# Sequence edits to a minibinder against a Guyparkeria DUF1573 protein

The target was a DUF1573 domain-containing protein from Guyparkeria.

Target sequence: MLTLPQTASAAPADREATFKAEVSALSPDELPLQQGMAHGNVAQGDALSVMVISSRVDATRLRIHAGLFFTSVVAGCACTNDPTPMNDEPEYVEVEFEIDRRDGAARVRLLETDG

Starting binder: SDYLIQRVADIMRSKLEDLVEEVGGYRYELERKGNSVFVELFRKGESEPVIIMTMTLDGKRLDAEMTVYSPEVEYLRKFLRAVVPYLQEEVENN

Predicted complex (target, then binder):
Amino acid sequence: MLTLPQTASAAPADREATFKAEVSALSPDELPLQQGMAHGNVAQGDALSVMVISSRVDATRLRIHAGLFFTSVVAGCACTNDPTPMNDEPEYVEVEFEIDRRDGAARVRLLETDG
Amino acid sequence: SDYLIQRVADIMRSKLEDLVEEVGGYRYELERKGNSVFVELFRKGESEPVIIMTMTLDGKRLDAEMTVYSPEVEYLRKFLRAVVPYLQEEVENN
Repeated sequence: MLTLPQTASAAPADREATFKAEVSALSPDELPLQQGMAHGNVAQGDALSVMVISSRVDATRLRIHAGLFFTSVVAGCACTNDPTPMNDEPEYVEVEFEIDRRDGAARVRLLETDG
Repeated sequence: SDYLIQRVADIMRSKLEDLVEEVGGYRYELERKGNSVFVELFRKGESEPVIIMTMTLDGKRLDAEMTVYSPEVEYLRKFLRAVVPYLQEEVENN
């Protein structure tokens, strides 16, 4: 169960910074990085950067549209012995967090990015 | 309106400050001229931009154009493009 309790309880003026810090502290496996990467087949979350694009709030929910910057690599296939290392590829995905303001229960979903 | 385009400039500057802080190796320039805001993104130490963005306010409609000079920065273009709908909402609501 994903939770962002600090973000849910943050005052409006602190909310963006709290969100960035709290999401950055999550395990990368709790984010849809693997699902959203465009270049590699293994997402790397060790250098994740979280950017807030916009947010909306009502009485019970906080919805945050965020950009996630990370890197990916192409991991080798067991059917080949090619040891060629790939450089990290820059990756960018957009997500929406929907956060229950009462207890911090959260869901994250991958958004489509079209340029 | 002078207020609205200045608000666009202020918000974009804030997003650019966050961007260059989080994604190292870049710098930006932002200039407002009349009802337009001009943005250039550069790799640090280089004088030629890798992205140019122009936003022009016409009434309450914000038009944005971008030119990308290197495929390696396409992910940065995607972020900047995602800010535009938010800016449009800010213009419409003020």

All structures here were modeled, so every effect on binding is a prediction, not a measurement.

## 1. L19→W and Y86→S

The sequence containing L19→W and Y86→S was predicted to bind about as tightly as the starting design. In binder helix 1, L19 had rested against target F69, and the larger tryptophan also reached target M51. In helix 2, Y86 had leaned on target S54, whereas serine only grazed target I53 and S54.

Elsewhere, binder K15 traded a hydrogen bond to the target I53 backbone for a salt bridge with target E16, binder A82 met target I53, and binder V23 left target F69. Gains and losses may have cancelled, and neither edit was kept.

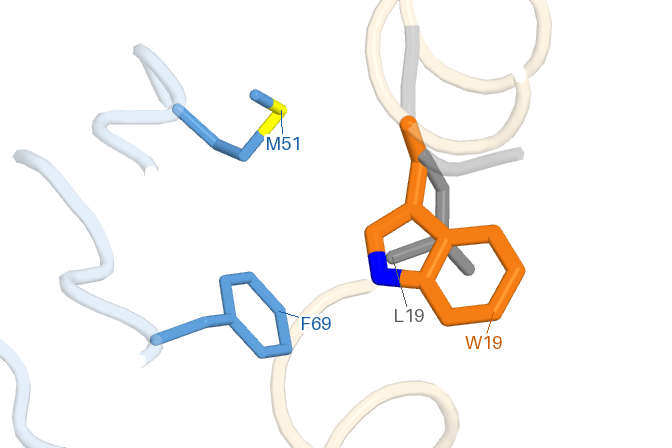
L19→W beside target M51 and F69, with the old side chain in gray, the new one in orange and target residues in blue. Each close-up shows one of several predicted models, with close polar atoms joined by dashes; only those that persist from model to model count as bonds in the text.

## 2. E21→R and Y86→A

The variant with E21→R and Y86→A showed better predicted binding than the starting design. In helix 1, E21 had made no lasting target contact, and arginine put a positive charge near target K20, which would ordinarily be unfavorable. Alanine at binder position 86 gave up the tyrosine's packing and merely brushed target I53 and S54.

Binder D18 gained a salt bridge with target K20, which may have helped, but the edited residues' own contacts did not explain the result. Both edits were carried forward, their separate contributions unknown.

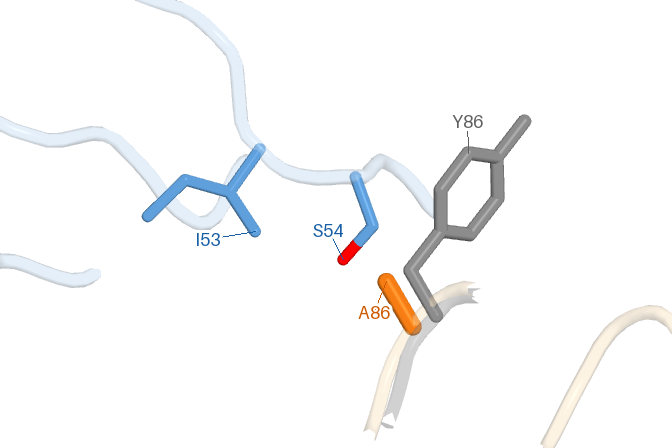
Y86→A beside target I53 and S54.

## 3. E22→Q

For E22→Q, the prediction was essentially no change from the best design so far. This helix 1 glutamate had touched target M51 and hydrogen-bonded through its own backbone to target S49. Glutamine lay against both and bonded to the target V50 backbone instead, suggesting that a neutral polar side chain could serve equally well. E22 stayed.

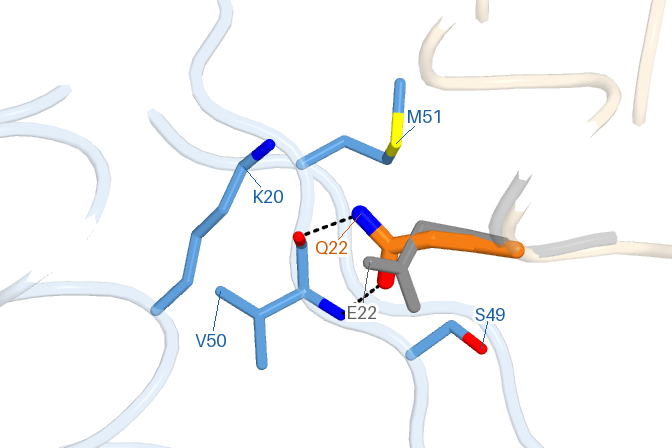
E22→Q with target K20, S49, V50 and M51.

## 4. P85→N

The binding prediction for P85→N was a gain over the best design so far. The proline, in helix 2, had no persistent contact with the target, and asparagine only skimmed target G115. Binder K15 also picked up a salt bridge with target E16.

Proline lacks the backbone NH used in helical hydrogen bonding, so replacing it may have let the helix settle more favorably. The edit was kept.

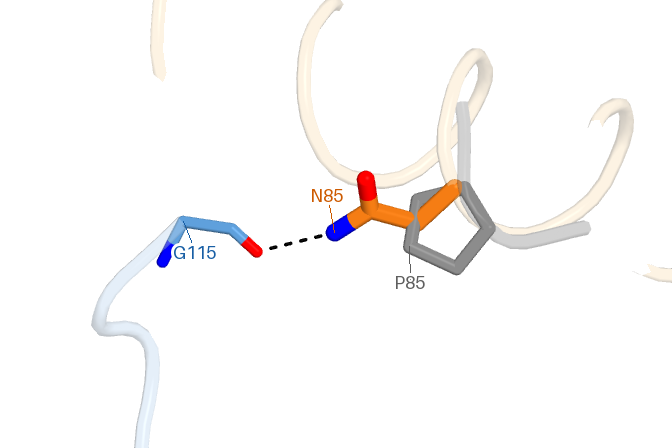
P85→N near target G115.

## 5. Y75→P

Versus the best design so far, Y75→P was expected to bind about equally well. In helix 2, tyrosine had lain against target F69 and P90, while proline met target F69 and Y92. Binder L19 lost its contact with target M51. The aromatic ring appeared dispensable, but removing it offered no advantage and the edit was dropped.

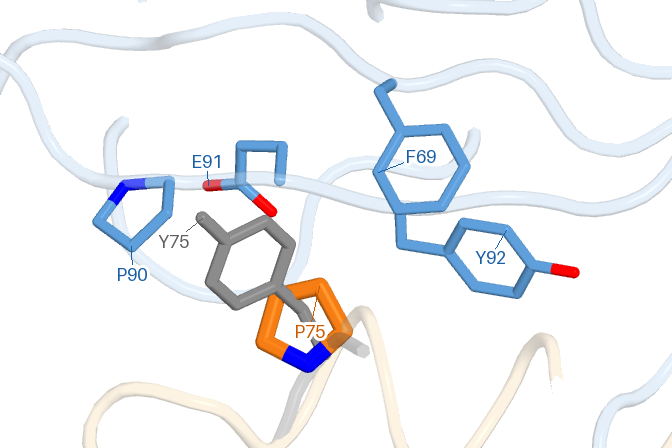
Y75→P with target F69, P90, E91 and Y92.

## 6. R81→K

R81→K seemed to leave predicted affinity intact. The helix 2 arginine had reached G115 at the end of the target chain, whereas lysine found no steady partner. Binder Y75 added a contact with target Y92. Touching the target's terminus was probably worth little, and R81 was retained.

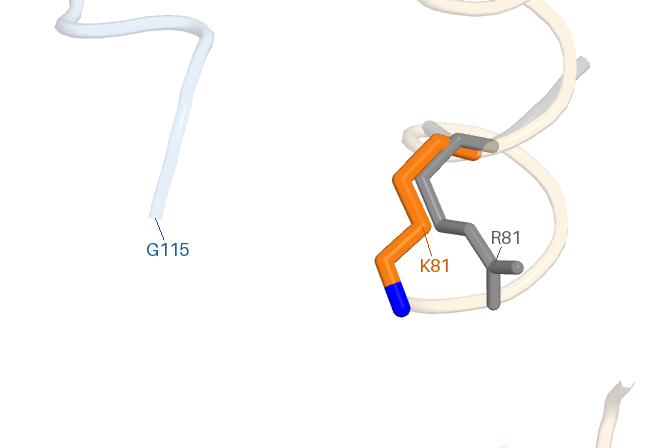
R81→K near target G115.

## 7. Y75→R

The sequence containing Y75→R was predicted to bind more tightly than the best design so far. Arginine preserved the tyrosine's contacts with target F69 and P90, extended along target E91 and Y92, and hydrogen-bonded to the backbone of target F70 and E91.

Arginine combines a long stem that can lie against rings with a tip that donates hydrogen bonds to backbone carbonyls. That chemistry plausibly suited this patch, although the comparison did not establish that the new bonds caused the gain. R75 was carried forward.

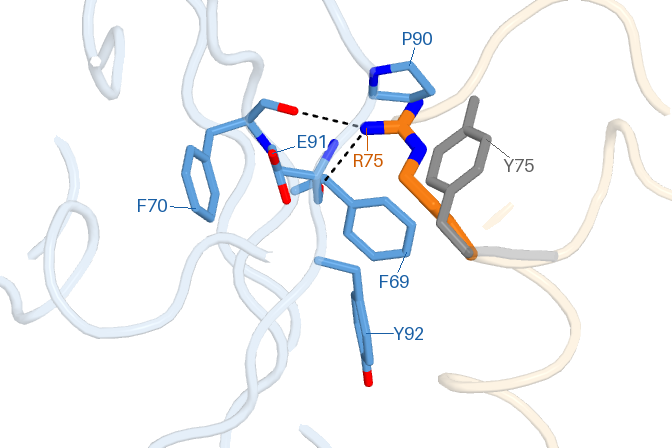
Y75→R with target F69, F70, P90, E91 and Y92.

## 8. V23→L

The V23→L variant showed essentially unchanged computed binding. From the binder loop after helix 1, valine had touched target F69, and the longer leucine reached target M51 as well. The extra hydrophobic contact apparently added little, so the best design so far kept V23.

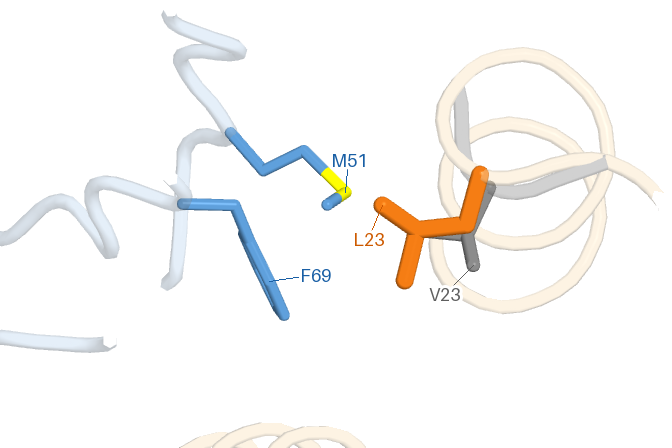
V23→L beside target M51 and F69.

## 9. K78→M

For K78→M, modeled binding was level with the best design so far. The helix 2 lysine had rested on target Y92, and methionine held that contact while adding target T113. This suggested that a flexible aliphatic chain against the ring was enough, with or without a charge. The edit was not adopted.

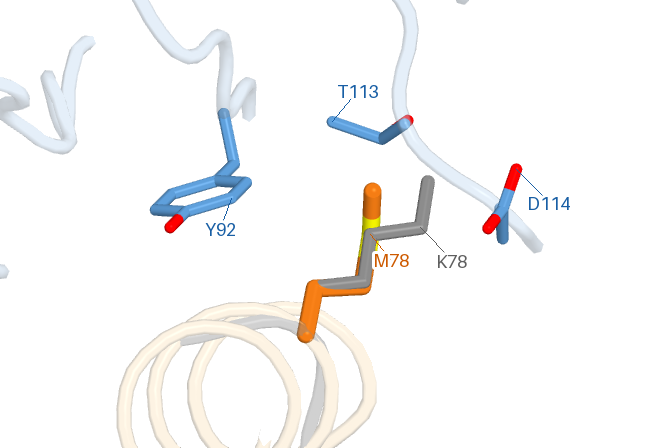
K78→M with target Y92, T113 and D114.

## 10. V23→K and R77→N

The binding prediction for V23→K with R77→N was no real change. Lysine maintained the binder loop's contact with target F69, presumably through its methylene groups. In helix 2, R77 had made only glancing contact with target D114 and G115, and asparagine made none that lasted. Binder L76 and V83 gained contacts with target F69 and I53, respectively, but the best design so far stood.

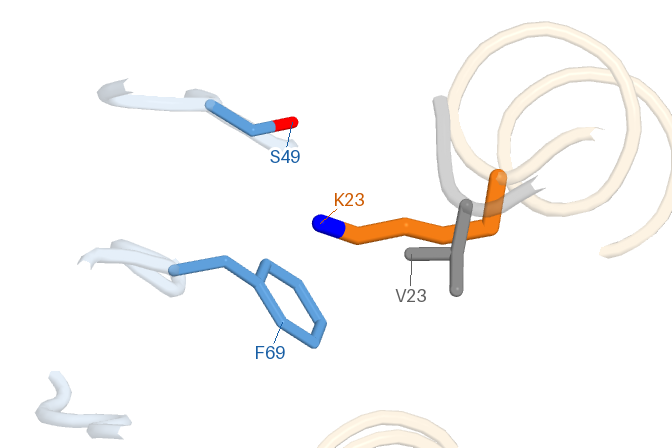
V23→K beside target S49 and F69.

## 11. F79→Y

Versus the best design so far, F79→Y was predicted to bind about as well. From helix 2, phenylalanine had nestled among target M51, I53, F69 and Y92, and tyrosine engaged the same residues. This hydrophobic patch seemed to tolerate the hydroxyl without rewarding it, and F79 stayed.

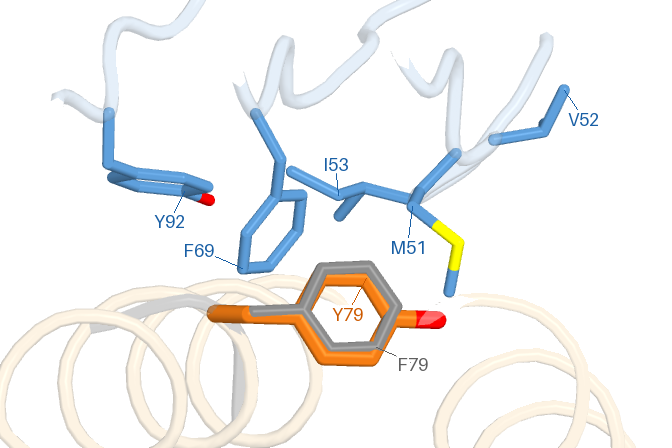
F79→Y with target M51, V52, I53, F69 and Y92.

## 12. R75→K and F79→L

Together, R75→K and F79→L seemed to diminish predicted affinity sharply. Lysine still ran along target F69, P90, E91 and Y92 but lost the arginine's hydrogen bonds to the backbone of target F70 and E91. Leucine at binder position 79 touched the same target residues as phenylalanine had.

Having the same neighbors does not guarantee the same fit, and the smaller, nonaromatic leucine may have filled the patch poorly. Neither edit was tested alone, so the loss could not be assigned to one, and both were discarded.

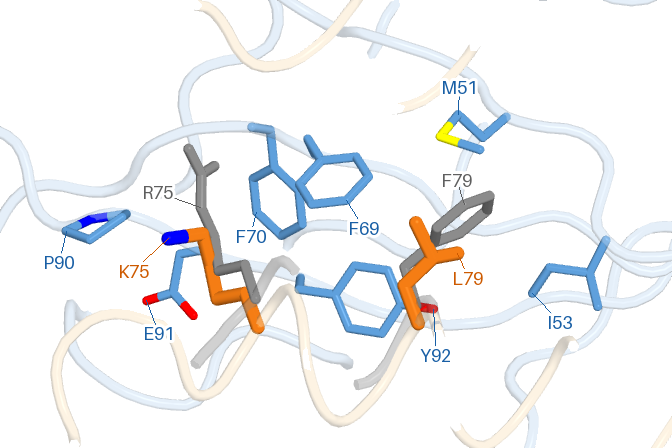
R75→K and F79→L with target M51, I53, F69, F70, P90, E91 and Y92.

## 13. R75→G

The sequence containing R75→G was predicted to bind about as tightly as the best design so far. Glycine lost the arginine's packing and hydrogen bonds, remaining only faintly in touch with target F69 and Y92. Binder K15 and L76 gained contacts with target I53 and F69, respectively, while binder L19 left target M51. Binder E22 now bonded to target S49 through its backbone instead of its side chain.

These shifts may have compensated, but the contacts did not readily explain the tie. R75 stayed, although its hydrogen bonds appeared not to be essential.

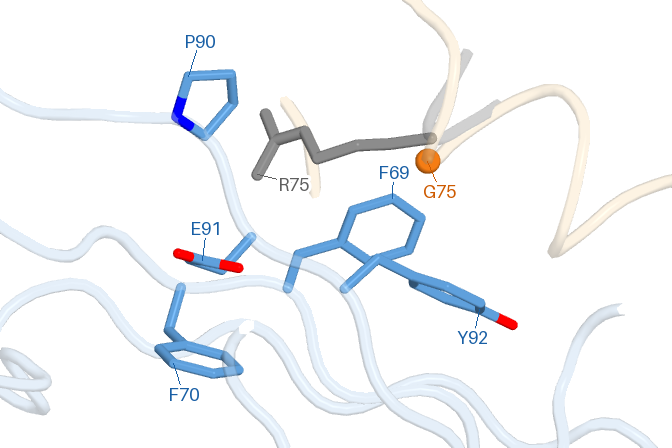
R75→G with target F69, F70, P90, E91 and Y92.

## 14. K15→F and F79→M

The variant with K15→F and F79→M showed poorer predicted binding than the best design so far. In helix 1, K15 had formed a salt bridge with target E16 and a hydrogen bond to the target V52 backbone. Phenylalanine could make neither and settled against target M51. Methionine at binder position 79 kept the ring's hydrophobic neighbors.

Binder E22 also lost its hydrogen bond to target S49, and target F69 lost binder V23 while gaining binder L76. The missing polar links, the missing ring at position 79, or both could have been responsible. Neither edit was kept.

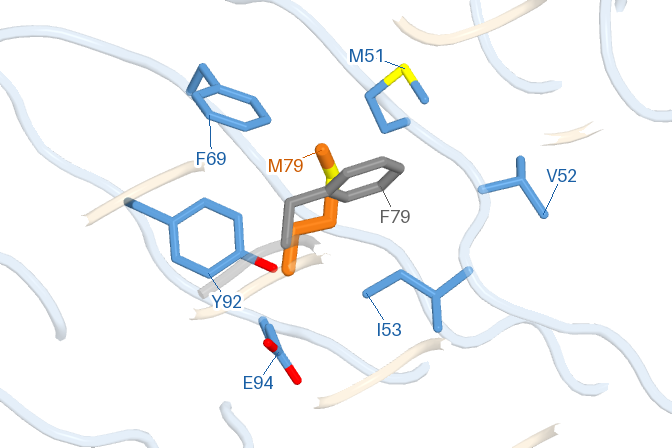
F79→M with target M51, V52, I53, F69, Y92 and E94.

## 15. E74→K

For E74→K, the computed result was no appreciable change from the best design so far. The helix 2 glutamate had scarcely reached target G115, and lysine had no stable target contact. The position was probably too peripheral for a charge reversal to matter, and E74 remained.

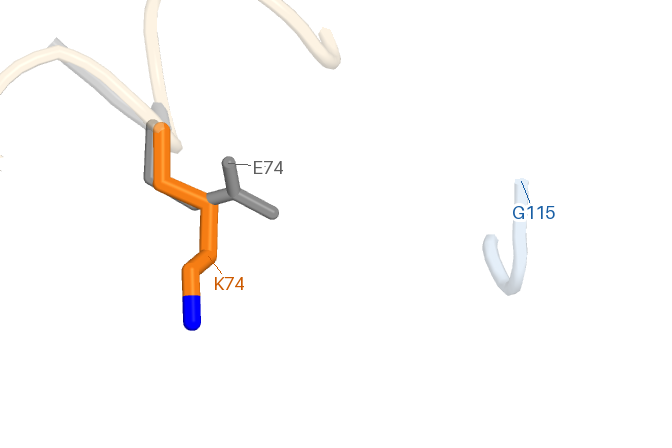
E74→K near target G115.

## 16. R75→L and K78→W

The binding prediction for R75→L with K78→W was a loss against the best design so far. Leucine stayed against target P90, E91 and Y92 but gave up target F69 and the backbone hydrogen bonds, while binder L76 picked up that phenylalanine. Tryptophan kept the lysine's contact with target Y92 and reached target D114.

Since glycine had been tolerated at position 75, lost hydrogen bonds alone seemed an insufficient explanation. A branched leucine or bulky tryptophan may have fitted awkwardly, but their effects were not separated. Both edits were dropped.

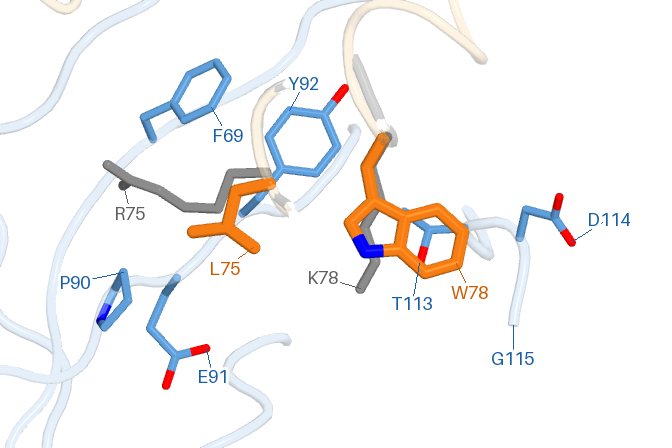
R75→L and K78→W with target F69, P90, E91, Y92, T113, D114 and G115.

## The best design and what the target favors

The best design overall was variant 7, which carried E21→R, Y75→R, P85→N and Y86→A. It was predicted to bind far better than the starting design, with a confidently modeled interface.

Final binder: SDYLIQRVADIMRSKLEDLVREVGGYRYELERKGNSVFVELFRKGESEPVIIMTMTLDGKRLDAEMTVYSPEVERLRKFLRAVVNALQEEVENN

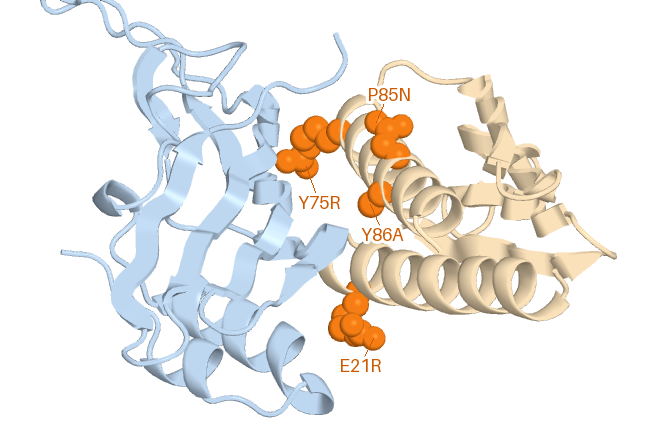
The whole final complex, with the target in pale blue, the binder in pale orange and side chains that differ from the start as orange spheres.

The predictions favored a binder that covered target M51, I53, F69 and Y92, with phenylalanine or tyrosine at binder position 79. Binder L19, V23, K78 and A82 supplied the surrounding aliphatic contacts. On the polar side, binder K15 reached target E16 and the V52 backbone, while either glutamate or glutamine served at position 22, beside target S49.

Within helix 2, the predictions preferred asparagine to proline at 85 and arginine to tyrosine at 75, although glycine matched that arginine. Binder R21 and A86 were supported only as a pair. Extra contacts at 23 or 78 and changes near the target's tail brought no predicted benefit. The combinations to avoid were an aliphatic residue at 79 together with K75 or F15, and L75 together with W78.